Shaping a small binder to a Kingella DUF1415 protein

A surface that mixes oily patches with acidic side chains poses an awkward chemical problem. A binder gains by shielding the oily parts from water, but every charge or backbone group it buries along the way needs a new partner. The target here, a DUF1415 domain-containing protein from Kingella, presents such a surface, and the binder is a miniprotein of 63 residues.

Target sequence: MPHNPQPYLQATTEWLEKAVIGLNLCPFAKAPHNKGQIRIHVSFAKHLDAFLEDVDAEIRRLLDTPAETLETTLLVCATLFDDFLIFNDMLDAAEQAIEDNGATGIVQIAPFHPQFQFDGTDVDDIGNYTNRSPYPTLHFIREDSIEKAAQAFPDPAVIFERNIETLQKIGREGWEKLGISGCPIHHDKESAS

Starting binder sequence: MKKWVYKIRVRFVDEDGNKGRVQSFYFETREELEAFKEEVKNDPSYKEVEFFPPRPIPRVVEE

Predicted complex (target, then binder):
């Protein structure tokens, strides 16, 4: 059976538009999104080696494509890494792929995950939602884009702190009103307690 | 406690000029990061050390 990427693309696009851009979690996402410069690609790899082939391909695509055409890539994991700790273990291999493709200092990876959790927090802490994508996702970022962003925000750590404050202000109710498909706080009828 | 740490990527070059793998190091403060850079620059085991720009990353659960 052929794989259908549409539900993953829809959920990720909703998250990008409603949370990332809509809550200003990344102040630099709106312009590339409006220009059609963000690639969202869904991996259906069933094991790590096949996934790392997808990672290699997306790194090379960024190296071979001008930023005006392709500013950044979201690689969405449809079939792997439901467990956040396993997802985090994979990140070492993804970082190695950056070096193996000669992309160190050119491309970096930022992780997003439905179960993202800051150390020292309760799993339900709303602040964890700053990085909770609907599916496990690798964000491939050009270092040049980070340098441009740094000119506008000399201390990028301020963005992390501001994002947590934003989530705290809107709360769980505000997050649920975004209506993102596949949202990490989605509960079935047995979630009442 | 801060929700993020400084990450710096580093490549060590041995006395024969062979470049090692890029390694990642993590520090809670800018002061600790700068002390690390100074210590490594002065380590006679390496001909050269390449530092890539440091950046904050989220501190996440590991268990």

All structures and all gains or losses in binding described here are computed predictions, and none has been checked by experiment.

In the starting model, the binder's residues 55 to 61 run along the target, passing Gln108, Phe160, Phe116 and Phe84, and pairing backbone to backbone with the target's Gln117 and Asp119. The binder's Lys3 and Trp4 lie near the target's Phe160 and Ile164, while its Val22 and Phe52 rest by the target's Thr104. Each mutant is compared with the reference, meaning the best design up to that point, and every replacement is in the binder.

What does Val22Glu do to the starting design? It comes out far behind in the prediction. Val22, in a binder loop, lies against the target's Glu99 and Thr104, and its backbone forms a hydrogen bond to Glu99. The mutant cannot be placed on the target with confidence, so there are no new contacts to read. A likely cause is that one carboxylate is brought up against another, where a small neutral group used to fit. The reference keeps valine.

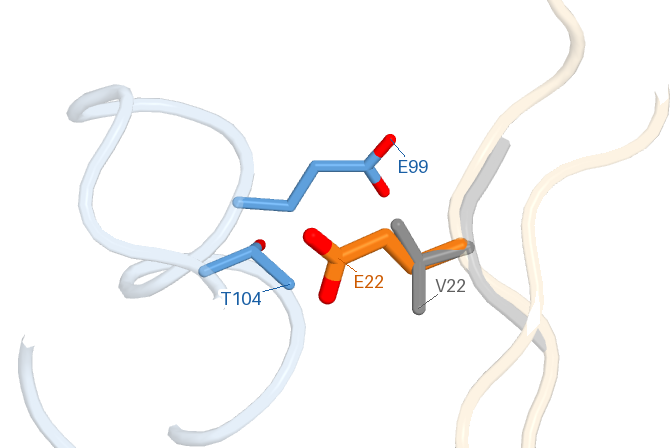
Val22Glu laid onto the earlier design's pose near the target's Glu99 and Thr104, with the old side chain gray, the new one orange and target residues blue, as in all the close-ups. Only one of the repeated predictions is pictured each time, with dashes for its possible hydrogen bonds; only those that persist from model to model count as bonds in the text.

How does the pair Ile57Trp/Arg59Glu fare? The prediction puts it well behind, with no reliable binding arrangement. In the reference, the binder's Ile57 only grazes the target's Phe160, while its Arg59 lies along the target's Asp119 and pairs with it through the backbone. Glutamate could keep that pairing in principle, but would set a negative charge beside the aspartate. Tryptophan may also be too bulky for its place on the strand. Either could be responsible, and neither is kept.

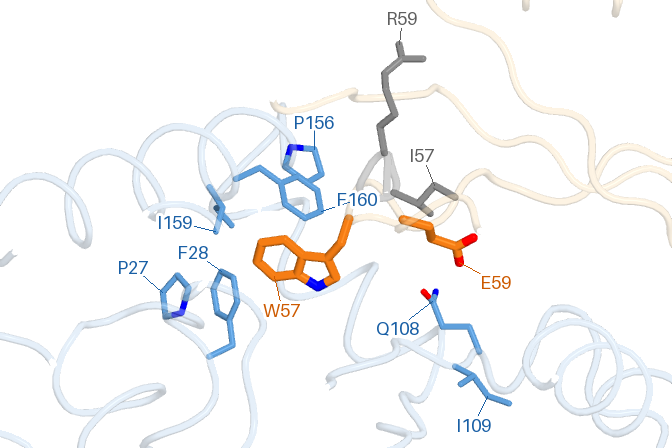
Ile57Trp/Arg59Glu laid onto the earlier design's pose, with target residues including Phe28, Gln108, Pro156 and Phe160.

What happens with Glu63Arg? This mutant comes out ahead in the prediction. Glu63, the binder's last residue, makes only glancing contact with the target's Leu85. Arginine in its place forms a salt bridge with the target's Asp89. Reversing the charge plausibly turns an unwelcome neighbor of this acidic helix into a partner for it. Arg63 becomes part of the reference.

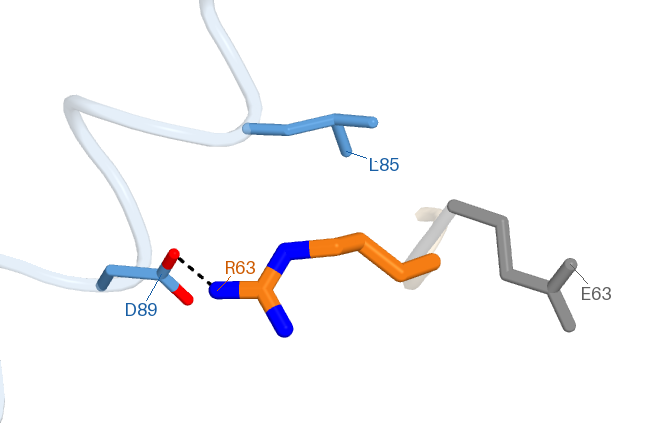
Glu63Arg with the target's Leu85 and Asp89.

Where does Lys3Asp/Ile57Leu land? It falls far behind in the prediction, and its position on the target is uncertain. The binder's Lys3 had rested against the target's Phe118 and Ile164, something the long hydrocarbon stem of lysine can do. Aspartate lacks that reach and brings a negative charge toward the region of the target's Asp119. Leucine is a milder change, at a position that only brushes the target's Phe160, but it does alter the branching of a strand residue. The loss cannot be assigned to either alone, and both are dropped.

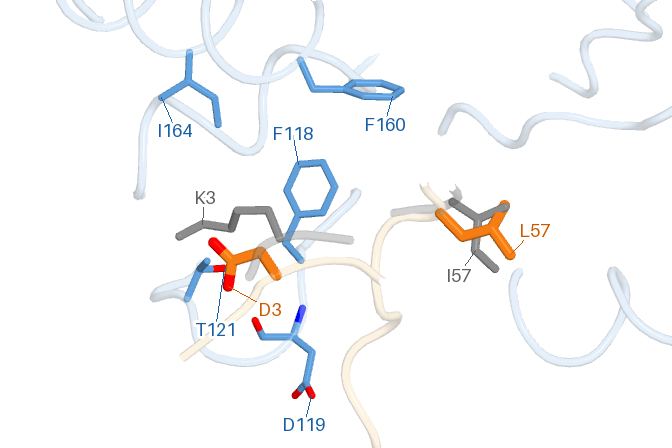
Lys3Asp/Ile57Leu with the target's Phe118, Asp119, Thr121, Phe160 and Ile164.

What is the effect of Pro56Met? It comes out about level in the prediction. Proline and methionine at this strand position both cover the target's Pro156, Ala157 and Phe160, a largely nonpolar patch. Other contacts shift. The binder's Trp4 moves from the target's Ala157 to Phe118, and the binder's Arg55 gains a salt bridge to Glu95 and a hydrogen bond to the Ile109 backbone. Meanwhile the binder's Lys7 loses its salt bridge to Glu95, and Val22 its hydrogen bond to Glu99. These changes may simply cancel, and the reference is unchanged.

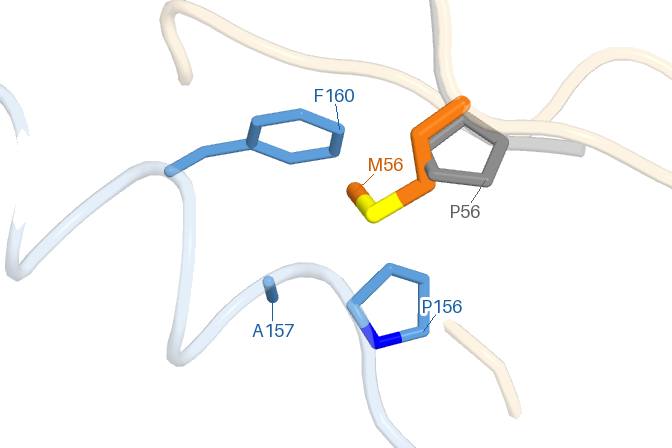
Pro56Met with the target's Pro156, Ala157 and Phe160.

What comes of Trp4Tyr? The mutant trails by a wide margin in the prediction, and no dependable model of the complex emerges. Trp4, on the binder's first strand, lies against the target's Ala157 and Phe160. Tyrosine is also aromatic, but it has a different outline and ends in a hydroxyl group that may be poorly accommodated on this nonpolar surface. That explanation is tentative, since there are no tyrosine contacts to inspect. Tryptophan stays.

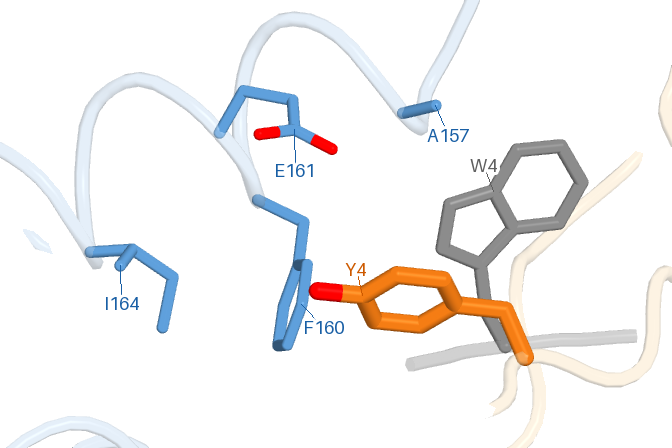
Trp4Tyr with the target's Ala157, Phe160, Glu161 and Ile164.

How does Pro53Val compare? It moves ahead of the reference in the prediction. Pro53, in a binder loop, has no lasting contact with the target. With valine there, the backbone forms hydrogen bonds to the target's Gln108 and Glu143, and the residue nestles against Glu143, Ile146 and Glu147. The binder's Arg55 also gains a hydrogen bond to the target's Ile109 backbone. Proline has no backbone NH to donate and restricts the chain's shape, so removing it probably lets this loop engage. Val53 is carried forward alongside Arg63.

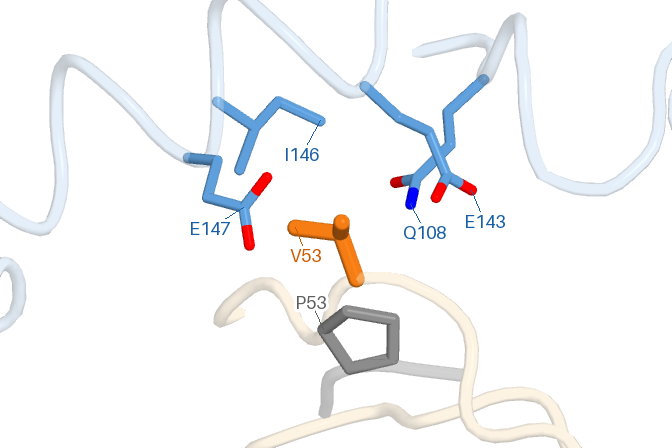
Pro53Val with the target's Gln108, Glu143, Ile146 and Glu147.

And what of Pro56Met/Val60Ser? Together they come out ahead in the prediction. Met56 spans the target's Pro156, Ala157 and Phe160, where proline in the current reference reaches Pro156 and Phe160. Ser60, in the binder's tail, sits against the target's Phe84 and Phe116 just as valine did. The binder's Trp4 leaves the target's Ala157 and picks up Phe118, Glu161 and Ile164, while Lys3 loses touch with Ile164.

Pro56Met alone made little difference earlier, which hints that serine or the combination matters. However, that comparison preceded Val53, and serine is never tested alone. The contacts do not explain why a smaller, polar residue would help beside phenylalanine rings. Both replacements enter the reference.

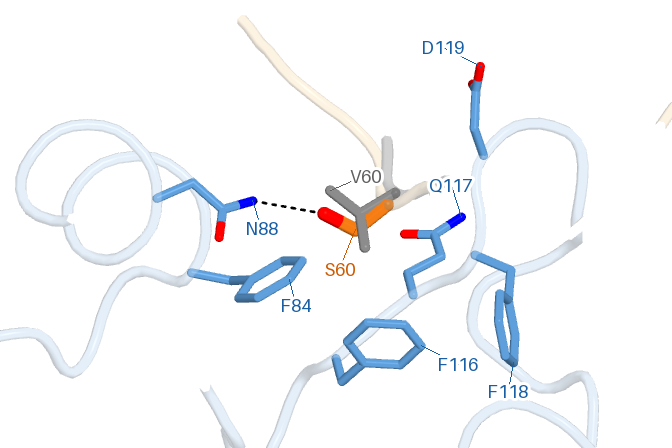
Val60Ser with the target's Phe84, Asn88, Phe116, Gln117, Phe118 and Asp119.

What does Tyr6Met change? The prediction leaves it roughly even with the reference. Tyr6, on the binder's first strand, just skims the target's Asp155 and Pro156, and methionine makes no consistent contact at all. The ring seems to contribute little to the interface in this design. With no gain from the exchange, tyrosine remains.

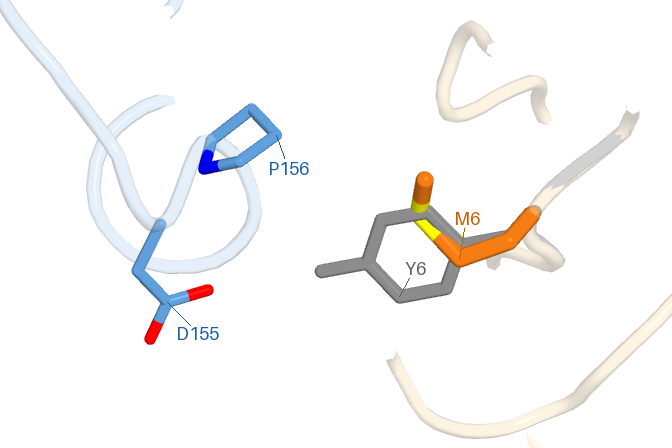
Tyr6Met with the target's Asp155 and Pro156.

How does Pro54Val turn out? It comes out a long way behind in the prediction, with no trustworthy placement on the target. The binder's Pro54 has only a slight contact with the target's Ile146, so direct interactions do not account for the loss. Its ring may instead hold the backbone in a shape that presents the neighboring Val53 and Arg55 to the target. The same replacement thus has opposite predicted effects at adjacent positions. Pro54 is retained.

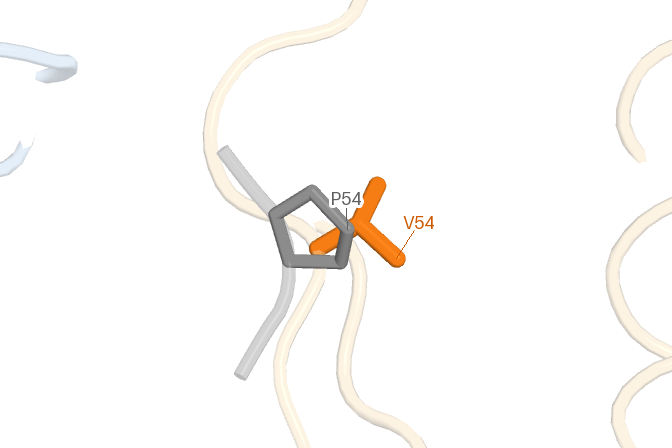
Pro54Val, with no target residue close enough to be drawn.

What follows from Met56Tyr? The two designs finish about level in the prediction. Tyrosine covers the same target residues as methionine: Pro156, Ala157 and Phe160. Next door, the binder's Arg55 trades contact with the target's Ala110 for contact with Gln108. The patch appears to accept a ring as readily as a flexible chain, without rewarding the extra bulk. The reference keeps Met56.

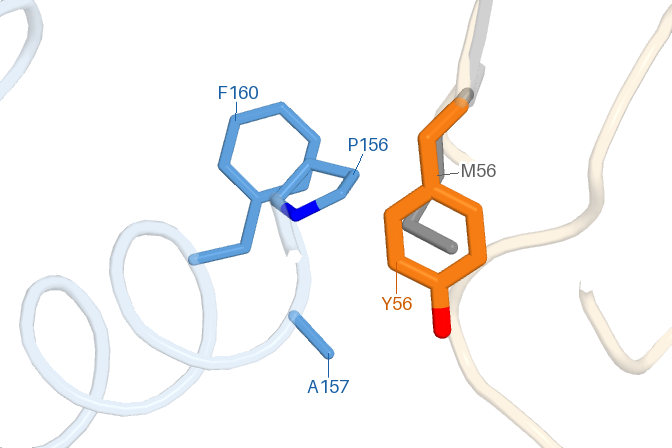
Met56Tyr with the target's Pro156, Ala157 and Phe160.

Where does Trp4Met leave the design? It is neither clearly ahead nor behind in the prediction. Tryptophan now touches the target's Phe118, Phe160, Glu161 and Ile164, and methionine keeps only the phenylalanines. The binder's Lys3 gains contact with Phe160 as Met56 loses it. Since methionine suffices, lost size alone is an unlikely explanation for the earlier tyrosine result. A flexible nonpolar chain may adapt where a rigid phenol cannot, although the two were tested in different references. Trp4 stays in place.

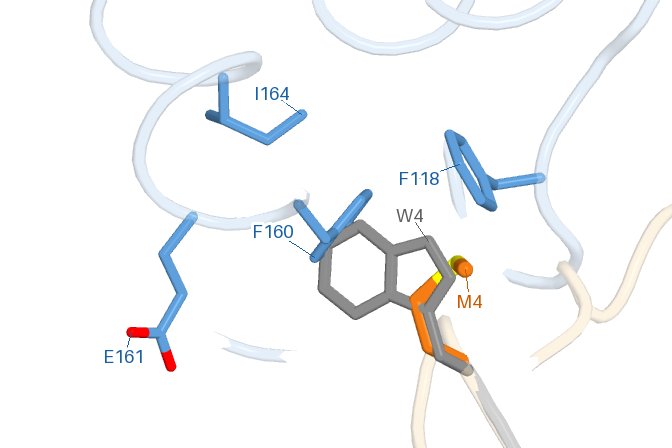
Trp4Met with the target's Phe118, Phe160, Glu161 and Ile164.

What does Val53Gln bring? The prediction is essentially a tie. Glutamine preserves the backbone hydrogen bonds to the target's Gln108 and Glu143 and the contacts with Glu143 and Ile146. It also reaches Glu147, which valine no longer does in this reference, while the binder's Arg55 loses the target's Ala110. That such different side chains perform alike supports the idea that position 53 works mainly through its backbone. Valine is kept.

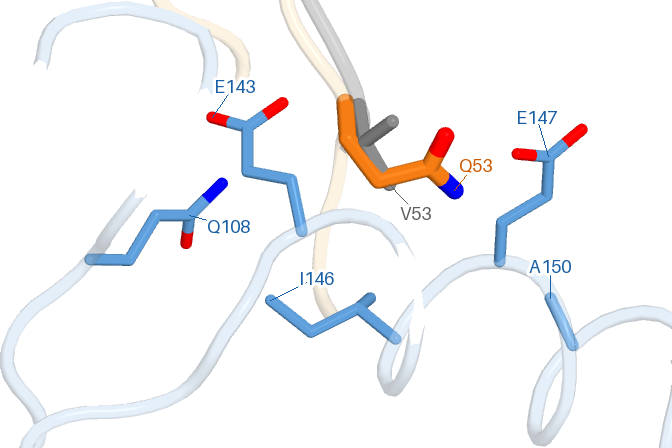
Val53Gln with the target's Gln108, Glu143, Ile146, Glu147 and Ala150.

How does Arg55Lys measure up? It drops far behind in the prediction. The binder's Arg55 forms hydrogen bonds to the target's Gln108 and to the backbone of Ile109, and lies against Ala110 and Ile146. Lysine keeps the Ile109 bond and gains a salt bridge to Glu95, but it touches Gln108 without a hydrogen bond and loses Ala110 and Ile146. The binder's Trp4 also slips off the target's Glu161. Positive charge alone is apparently not enough: arginine's broad, flat guanidinium group can donate hydrogen bonds in several directions while covering nonpolar surface. Arg55 remains.

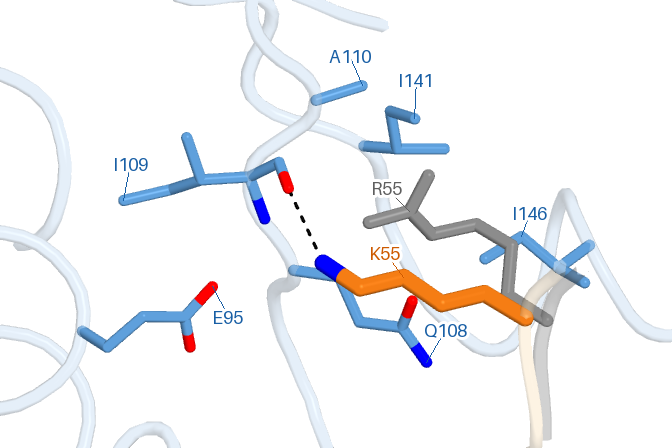
Arg55Lys with the target's Glu95, Gln108, Ile109, Ala110, Ile141 and Ile146.

What is the result of Arg21Lys/Phe52Arg? This mutant ends far behind in the prediction and finds no well-defined position on the target. The binder's Arg21 has only marginal contact with the target's Glu99, and lysine preserves its charge. The binder's Phe52 lies over the target's Thr104 and Gly105, where glycine's lack of a side chain lets a flat ring approach closely. Exchanging that ring for a charged group is the more obvious suspect, but the pair was not separated. Neither replacement is adopted.

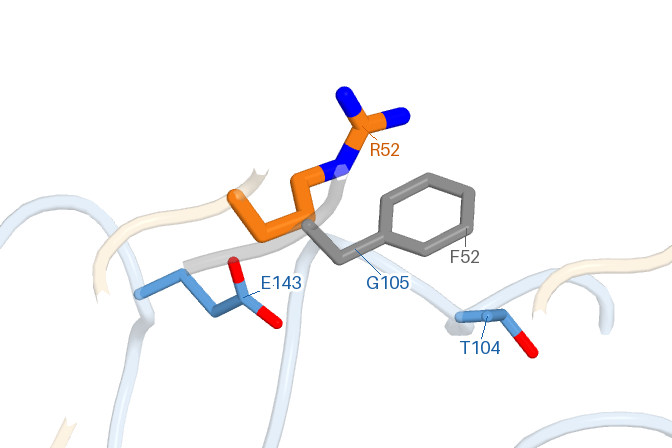
Phe52Arg with the target's Thr104, Gly105 and Glu143.

How does Val22Lys/Met56Val do? It too comes out far behind in the prediction. Lys22 keeps contact with the target's Thr104 but loses Glu99, forming no salt bridge despite the opposite charges. Val56 touches the same target residues as methionine. Elsewhere, the binder's Trp4 retreats from the target's Phe118 and Ile164 to Ala157, and Lys7 loses its salt bridge to Glu95. New contacts from the binder's Lys3 to Ile164 and Tyr6 to Asp155 evidently do not compensate. A poor fit of charged residues at position 22 would agree with the glutamate result, but Val56 could also contribute. The reference is unchanged.

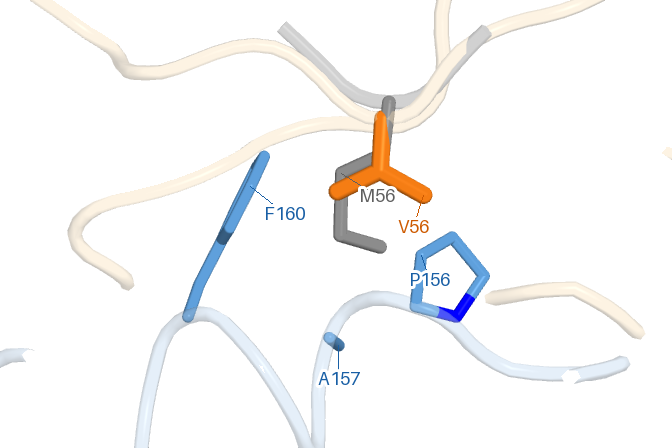
Met56Val with the target's Pro156, Ala157 and Phe160.

What happens with Met56Glu? The prediction places it far behind, without a credible bound arrangement. Methionine covers the target's Pro156, Ala157 and Phe160, as proline and tyrosine also can. Glutamate would put a carboxylate on this nonpolar patch, close to the target's Asp155, and the cost of stripping water from that charge probably goes unpaid. Met56 is retained.

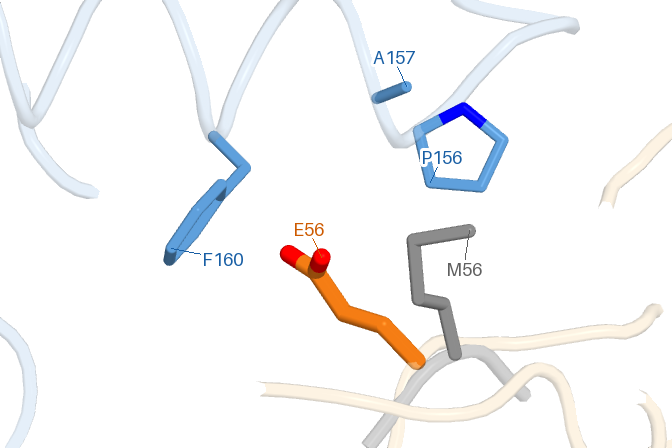
Met56Glu with the target's Pro156, Ala157 and Phe160.

The best design overall is Pro53Val/Pro56Met/Val60Ser/Glu63Arg. It comes out far ahead of the start in the prediction, and its interface is modelled with confidence.

Final binder sequence: MKKWVYKIRVRFVDEDGNKGRVQSFYFETREELEAFKEEVKNDPSYKEVEFFVPRMIPRSVER

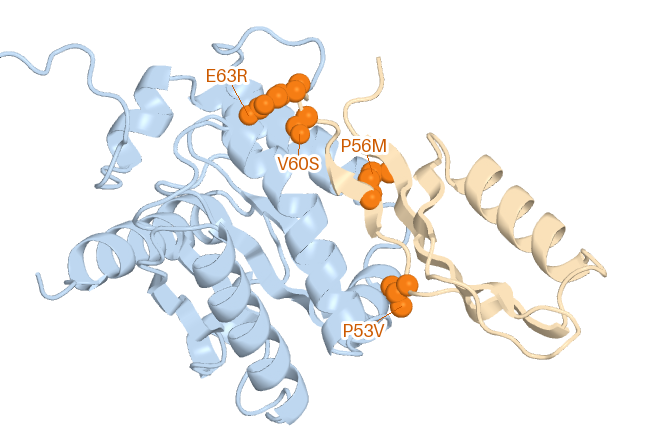
The whole final complex, with the target pale blue, the binder pale orange and the side chains that differ from the start shown as orange spheres.

The predictions favor a binder whose extended stretch from position 52 to 63 carries most of the interface. Position 53 needs a backbone free to bond with the target's Gln108 and Glu143, and valine or glutamine serves. Proline is preferred at 54, and arginine at 55, where it meets the target's Gln108, Ile109 and Ala110. Position 56 suits an uncharged side chain, such as methionine or tyrosine, over the target's Pro156, Ala157 and Phe160. Beyond it, the final model has Pro58 against the target's Phe116 and Phe118, Ser60 beside Phe84, and the backbones of Arg59 and Val61 paired with Asp119 and Gln117. Arginine at 63 is favored for its salt bridge to the target's Asp89.

Around that stretch, the predictions favor tryptophan or methionine at binder position 4, against the target's Phe118 and Phe160, and keeping Val22 and Phe52 by the target's Thr104. The binder's Lys7 and Arg9 pair with the target's Glu95 in the final model, though neither was varied. The replacements to avoid are tyrosine at 4, valine at 54, lysine at 55 and, above all, new acidic residues facing the target. Every mutant that introduced one fell far behind in the prediction, alone at positions 22 and 56 and with a second replacement at positions 3 and 59.